Shaping a nanobody against a bacterial DUF2147 protein

A site made mostly of beta strands poses a mixed chemical problem: a binder must cover small nonpolar side chains while finding hydrogen-bond partners for the hydroxyls, charges and backbone between them. Here that site belongs to a bacterial DUF2147 domain-containing protein, and the binder is a nanobody. All structures and binding effects come from computation rather than experiment.

Target sequence: MRYLLTAFLVAASVVTSAQSSLDGKWAFEMSSPMGSVTAQVELKAEGTKLTGQFDMGGGRTWPIQNGTIEGDSISFTIDRDGKMTYEMKGKLAGDKIAGVAGAMGTTVEWGMARAK

Starting nanobody: EVQLVESGGGLVQPGGSLRLSCAASGFDIFYSFMSWVRQAPGKGLEWIGRIGVVDKTNYNPSLKSLVTISRDNSKNTLYLQMNSLRAEDTATYYCAKNRYNSGYGLSDIGGLAYWGQGTTVTVSS

Predicted starting complex, target first:
């Protein structure tokens, strides 16, 4: 039991310490009836936890909160200056992430492309 | 400083094709919406289209069969391919970008803060 647990934990530790295909810089876009938004996004995967931030330009940044990873799927929240919380869900496919943002009962599609 | 420089304009016969380029400096076009706009002699500005950061394009419905917007991020360059050109496509063509990352409608020319000097296309026999 202990050796099997140790071997399993070592394999899990190697997986959790390996840099995810999510890590790095991404360009983000979202268009809604209220207008279009872009951001520079930095993502970091730590096991099943996703961290990072949205850089909106002009010195404004919004951290990723409650970030989780399940397979190619990610989920997180963005608190926009304490005024609105966006529920974000996305799916990684190659160099892109396709997702939806939910707020106040509406949804809007968004996308990210991996920075070079 | 943000700079946009259009090139590739000139005289072309009706039915011809032309590819315009917009060389960008002072920012990375990968992180920005980029737009094309034109102005025919004596007319107002006409929005052509926009390309986003995931290469999603949106076009003026009246022009979408005639134009294609693309970019090469490694060269920091935006392109406008035009086909089946007509005399009414004679115009000065501009590339443009928004100042910041939010608050602009899809075809909102008023939100475009940085403009090139333009390149002139003349369609004539």
């Amino acid at each position: 039991m202990r050796y099997l647990l140790t071997a399993f934990l070592v394999a899990a530790s190697v997986v959790t310490s390996a840099q995810s295909s999510l890590d790095g810089k991404w360009a983000f876009e979202m268009s809604s009836p209220m207008g279009s938004v872009t951001a520079q996004v930095e993502l970091k995967a730590e096991g099943t936890k996703l961290t990072g931030q949205f850089d909106m330009g002009g010195g404004r940044t919004w951290p990723i909160q409650n970030g989780t990873i399940e397979g190619d799927s990610i989920s997180f929240t963005i608190d926009r200056d304490g005024k609105m919380t966006y529920e974000m869900k996305g799916k990684l496919a190659g160099d892109k992430i396709a997702g939806v943002a939910g707020a106040m009962g509406t949804t809007v599609e968004w996308g990210m492309a991996r920075a070079k | 400083e943000v700079q946009l420089v259009e090139s590739g304009g000139g005289l072309v016969q009706p039915g011809g094709s032309l590819r315009l380029s917009c060389a960008a400096s002072g920012f990375d076009i990968f992180y920005s919406f980029m737009s094309w706009v034109r102005q025919a002699p004596g007319k107002g500005l006409e929005w052509i289209g926009r390309i986003g950061v995931v290469d999603k394009t949106n076009y003026n419905p009246s022009l979408k069969s005639l134009v294609t917007i693309s970019r090469d991020n490694s060269k920091n360059t935006l392109y406008l391919q035009m086909n089946s050109l007509r005399a009414e496509d004679t115009a000065t063509y501009y590339c443009a970008k928004n100042r910041y990352n939010s608050g602009y409608g899809l075809s909102d020319i008023g939100g475009l803060a940085y403009w090139g000097q333009g390149t002139t296309v003349t369609v004539s026999s």

Numbering is sequential along each chain, without an antibody scheme. Each mutant is made from and compared with the incumbent, the best design so far. Edits are always in the nanobody.

Y31L replaces a CDR1 tyrosine that rests against target A27 and Q40. It is predicted to weaken binding greatly. No reliable complex emerges, but leucine may cover this patch less well than a flat ring.

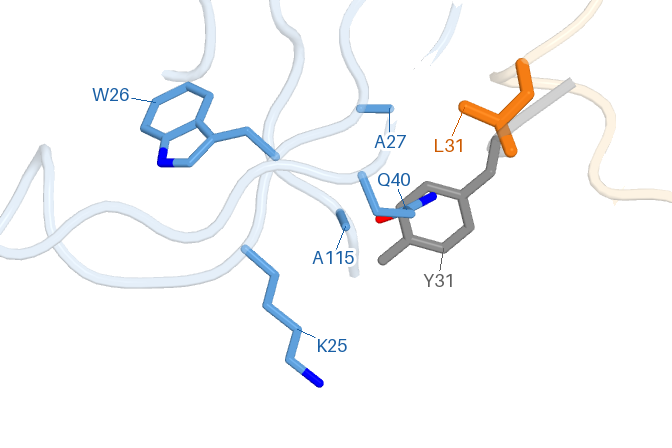
Y31L near target K25, W26, A27, Q40 and A115, with the old side chain gray, the new one orange and target residues blue. Here and below, any dashes link polar atoms that lie close in one sampled model; the text goes by what most predictions agree on, which may be fewer bonds.

G52P changes a CDR2 glycine that grazes target E29. Predicted binding weakens sharply, and the placement is uncertain. Proline may restrict a backbone that needs glycine's freedom.

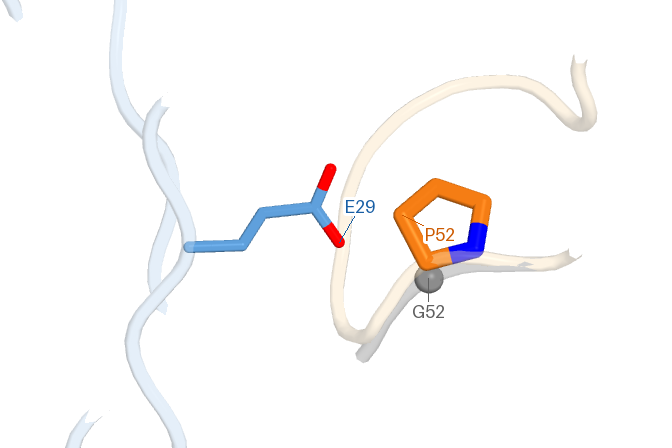
G52P beside target E29, overlaid on the incumbent's pose.

F30I exchanges a CDR1 ring lying against target A27, A113, R114 and A115. The edit is predicted to strengthen binding and is carried forward. I30 keeps only target A115, which binder Y31 now also reaches. The contacts do not readily explain the gain, though the smaller residue may let its neighbor settle.

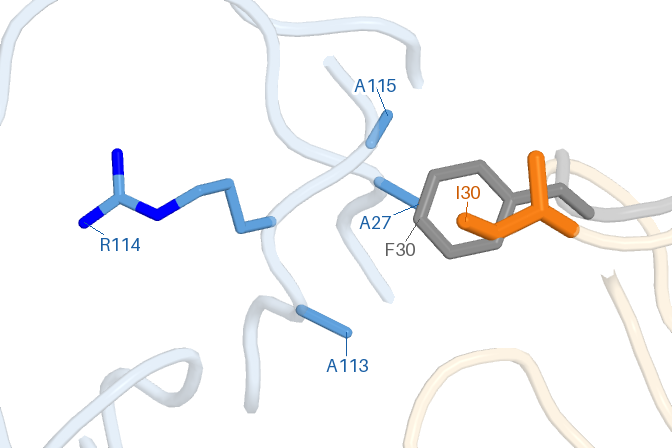
F30I with target A27, A113, R114 and A115.

V54T alters a CDR2 valine that contacts target E29, G111 and M112 and makes a backbone hydrogen bond to E29. The model predicts much weaker binding and offers no dependable pose. Threonine swaps a methyl for a hydroxyl, which may lack a partner in this particular background.

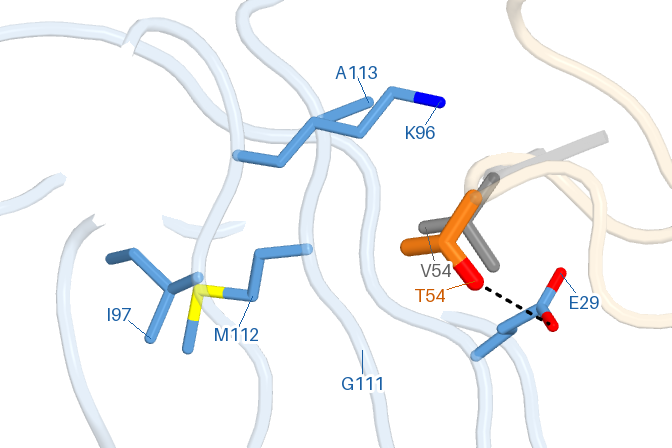
V54T among target E29, K96, G111 and M112.

Y31F/V54T/S102F combines that edit with changes to the tyrosine on target A27, Q40 and A115 and a CDR3 serine on target V37. Binding is predicted to weaken greatly. The complex is unresolved, and V54T alone could account for the loss.

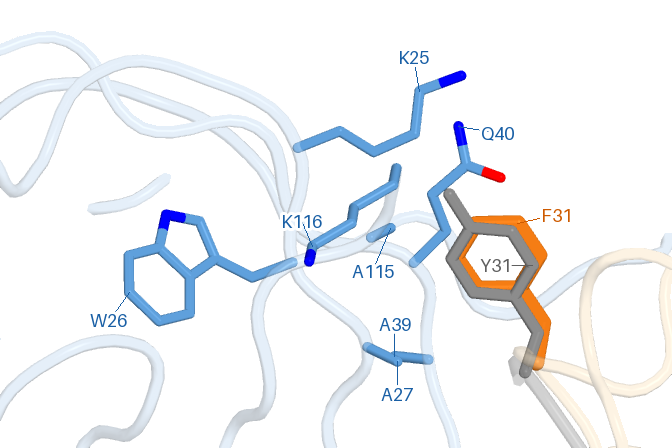
Y31F near target K25, A27, Q40 and A115.

I30H/R50T/V54R changes the isoleucine on target A115, the CDR2 arginine hydrogen-bonded to target S31 and S36, and the valine by target E29. A large weakening is predicted, with no credible placement. Lost arginine bonds or crowding at position 54 could each contribute.

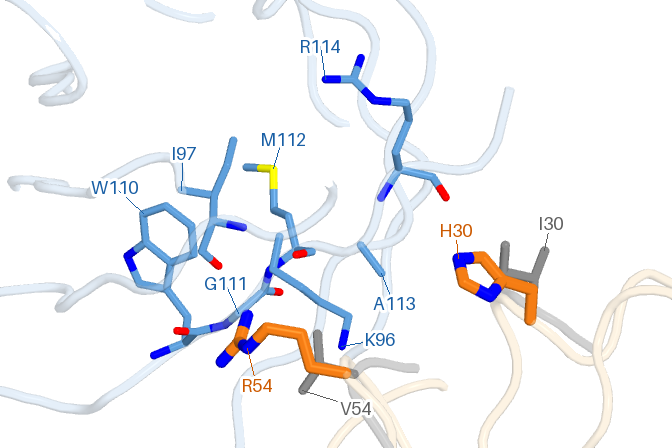
V54R and I30H overlaid on the incumbent's pose, near target K96, G111, M112, A113 and R114.

Y31D/F33L replaces two CDR1 rings, the first on target A27, Q40 and A115, the second on target E29, S36 and T38. This is predicted to weaken binding severely. The model cannot place the mutant confidently, perhaps because too much flat packing surface is gone.

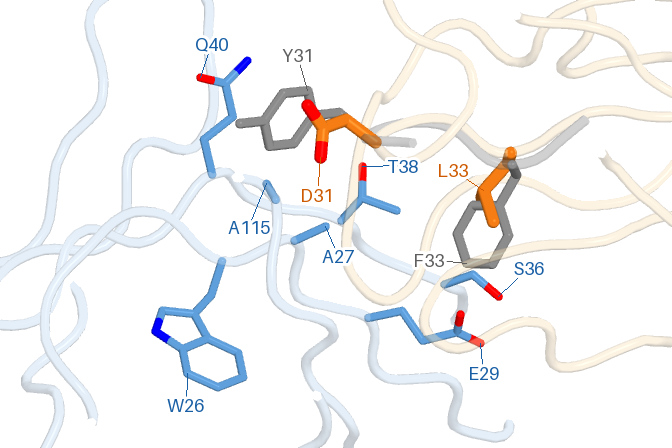
Y31D/F33L overlaid on the incumbent's pose, with target A27, E29, S36, T38 and Q40.

Y31L/N101Y changes the same tyrosine and a CDR3 asparagine that hydrogen-bonds to target T38 and the M56 backbone. Computed binding is far weaker, and the pose is unreliable. Y31L was already damaging alone, so the effect of N101Y stays unknown.

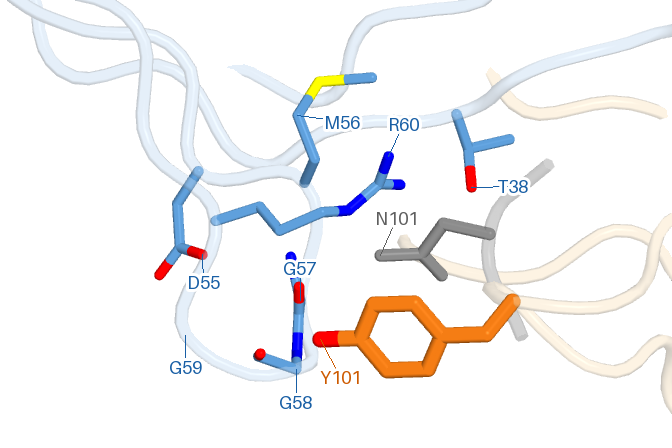
N101Y overlaid on the incumbent's pose, near target T38, M56 and G57.

L106P replaces a CDR3 leucine that just brushes target S36. Predicted binding is essentially unchanged, so the incumbent stays. Proline makes no lasting contact. Binder Y31 gains a backbone hydrogen bond to target T38, possibly offsetting packing lost at target E29 and V37.

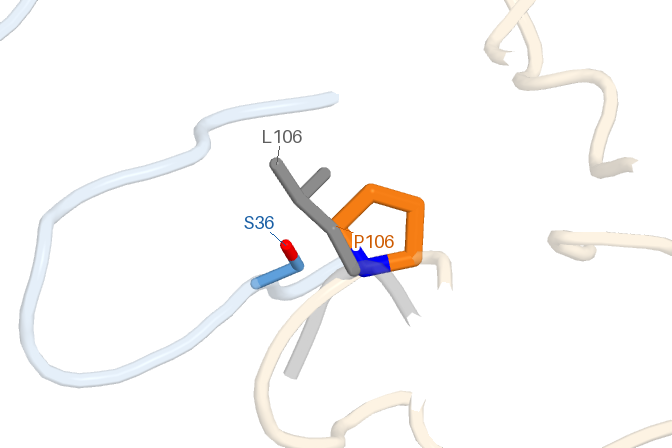
L106P beside target S36.

Y104H/L106P pairs that edit with a change to a CDR3 tyrosine bonded backbone to backbone with target S36. Together they are predicted to strengthen binding, and both enter the incumbent. H104 keeps the bond, and nearby contacts shift: binder Y100 reaches target G57, and binder N101 takes over target V37 from S102, while binder G103 loses its bond to S36. Since proline alone was neutral, histidine probably matters, at least in its company.

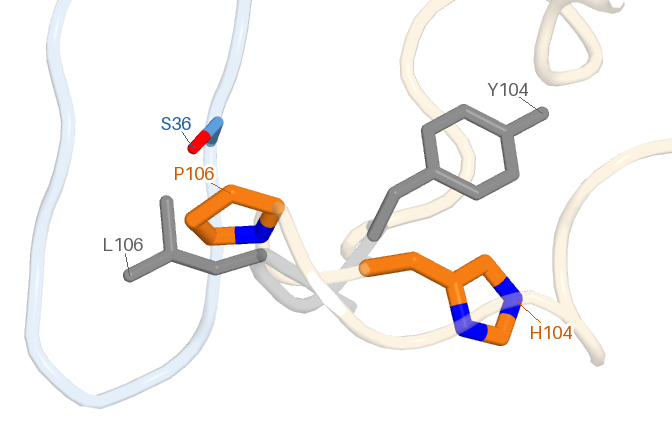
Y104H/L106P beside target S36.

K56A/P106L edits a CDR2 lysine and the new proline, which lightly touch target E29 and S36 respectively. Binding weakens greatly in the prediction, leaving no trustworthy complex. Such marginal contacts do not explain the loss.

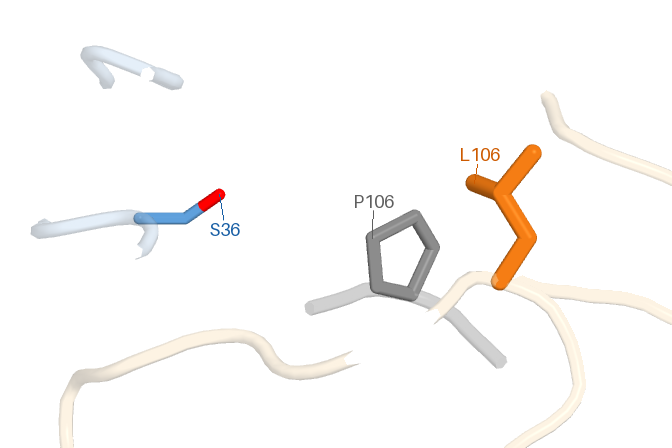
P106L beside target S36.

I30T/K56T/Y100W changes the isoleucine on target A115, the lysine near target E29 and the CDR3 tyrosine on target M56 and G57. The set is predicted to weaken binding substantially, and no pose is secure. Tryptophan may be too bulky here, but no edit is isolated.

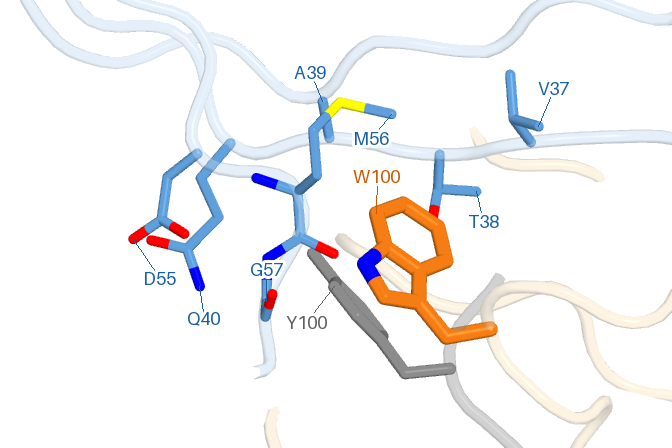
Y100W overlaid on the incumbent's pose, near target T38, Q40, M56 and G57.

Y31F/G52Q/P106D alters the tyrosine on target A27, Q40 and A115, now also backbone-bonded to T38, and two residues skimming target E29 and S36. Much weaker binding is predicted. F31 adds target K25, Q52 hydrogen-bonds to E29, and binder D55 forms a salt bridge with target K96. However, binder F33 and R50 lose target S36, and binder V53 loses target F28. Enlarging position 52 may displace contacts worth more than those gained.

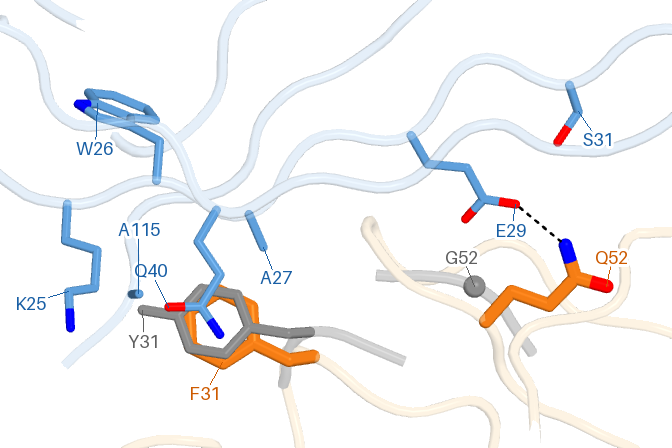
Y31F and G52Q with target K25, A27, E29, S31 and Q40.

S102F replaces a serine that now has no consistent target contact. It is predicted to weaken binding. The ring lies against target V37 and earlier backbone bonds return, but binder N101 loses V37 and binder Y100 loses target G57. The edit seems to undo the CDR3 arrangement that came with Y104H/L106P.

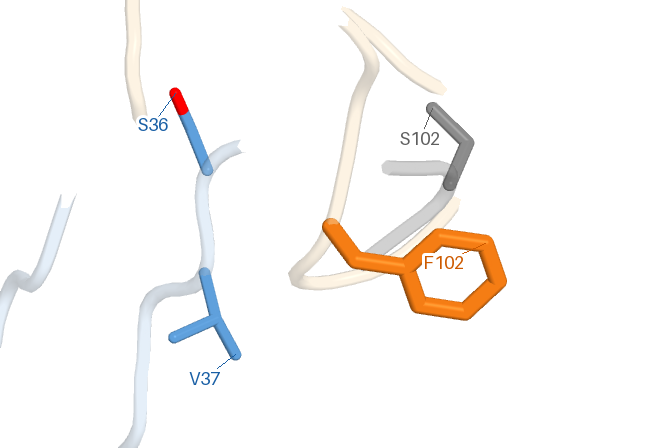
S102F near target S36 and V37.

Y31F/V54T/Y100G changes the tyrosine on target A27, Q40 and A115, the valine on target E29, G111 and M112, and the tyrosine on target M56 and G57. Predicted binding strengthens, and this mutant becomes the incumbent. F31 reaches target K25 but loses the bond to T38. T54 adds a hydrogen bond to target E29, plus packing and a backbone bond to target K96, while G100 makes no stable contact. Because V54T was harmful earlier, its value appears to depend on context. A remodelled CDR3 may let the nanobody sit where the hydroxyl finds a partner.

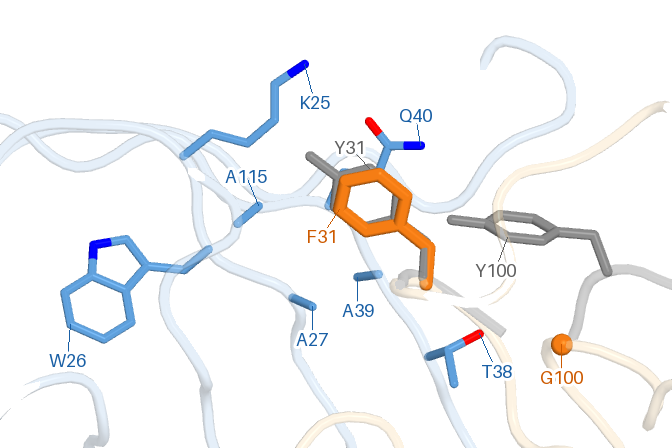
Y31F and Y100G with target K25, A27, T38, Q40 and A115.

F33M/V53L/G100A edits the ring on target E29, S36 and T38, a CDR2 valine on target A27, F28 and E29, and the noncontacting glycine. The prediction is a large weakening of binding. M33 retains only S36, L53 shifts toward T38, and A100 grazes T38. Binder R50 loses both its hydrogen bonds, and binder T54 its backbone bond to E29. Altered shapes at the center plausibly disturb the surrounding polar contacts.

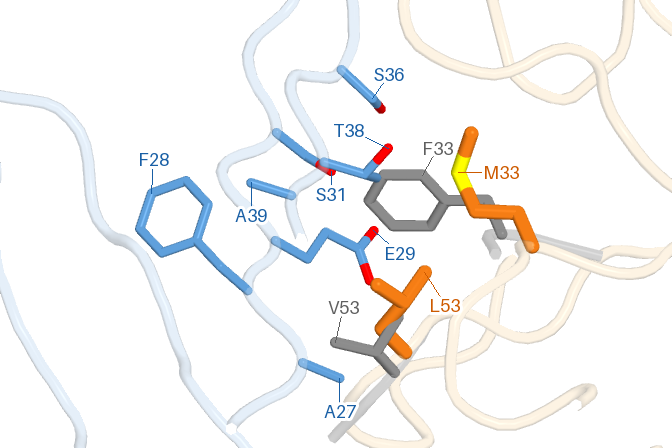
V53L and F33M with target A27, F28, E29, S36 and T38.

F31Y/G100S changes the ring on target K25, A27, Q40 and A115, along with the same glycine. Predicted binding holds level, and the incumbent remains. Both new residues make backbone hydrogen bonds to target T38, perhaps balancing the lost K25 contact and binder T54's lost bond to target K96.

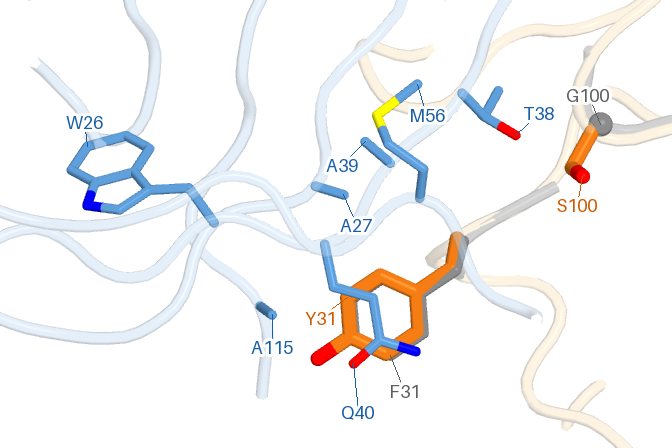
F31Y/G100S near target A27, T38, Q40, M56 and A115.

F31V/G52A/N101Q replaces that ring, the glycine beside target E29 and the asparagine resting on target M56. These edits are predicted to weaken binding greatly, with no convincing complex. The result echoes earlier losses at positions 31 and 52, though the contributions cannot be separated.

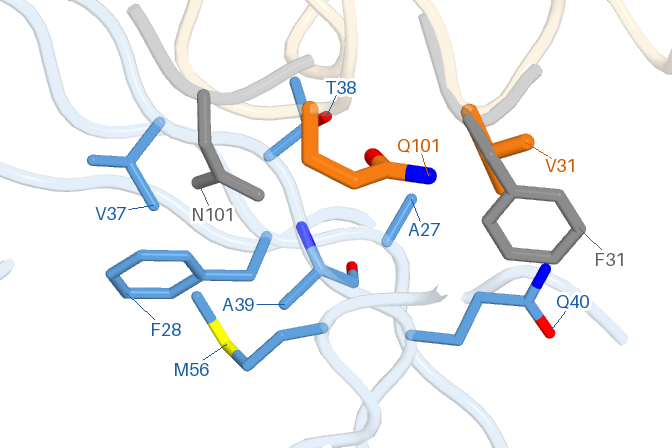
N101Q and F31V overlaid on the incumbent's pose, near target A27, T38, Q40 and M56.

The best design overall carries F30I/Y31F/V54T/Y100G/Y104H/L106P. Its interface is modelled with confidence, and it is predicted to bind far more strongly than the start.

Final nanobody: EVQLVESGGGLVQPGGSLRLSCAASGFDIIFSFMSWVRQAPGKGLEWIGRIGVTDKTNYNPSLKSLVTISRDNSKNTLYLQMNSLRAEDTATYYCAKNRGNSGHGPSDIGGLAYWGQGTTVTVSS

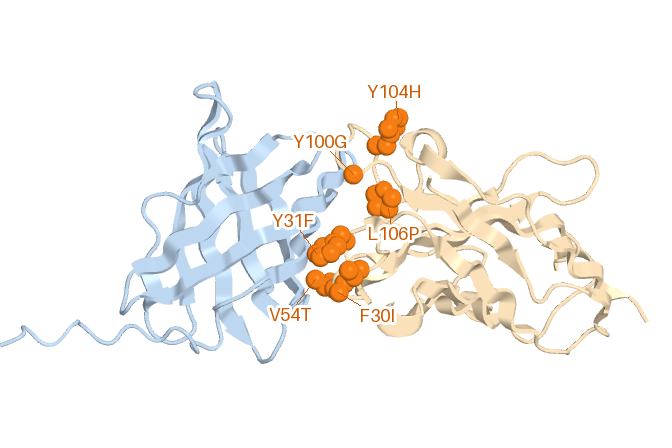
The final complex, with the target pale blue, the nanobody pale orange and side chains that differ from the start as orange spheres.

For this target, the predictions favor flat packing from CDR1: phenylalanine or tyrosine at binder position 31 over target A27 and Q40, F33 across target E29, S36 and T38, and isoleucine in preference to phenylalanine at 30. In CDR2, they favor R50 bonding to target S31 and S36, glycine at 52, and compact beta-branched residues at 53 and 54 with backbone bonds to target E29. Threonine at 54 scores well only alongside the remodelled CDR3.

In that loop, the favored combination is glycine or serine at 100, N101 against target M56, a small residue at 102, and H104 backbone-bonded to target S36, accompanied by P106. The predictions discourage removing the ring at 31, enlarging position 52 or placing a ring at 102. Changes at binder positions 33, 50, 53, 56 and 101 also accompany large predicted losses, although each was tried only together with other edits.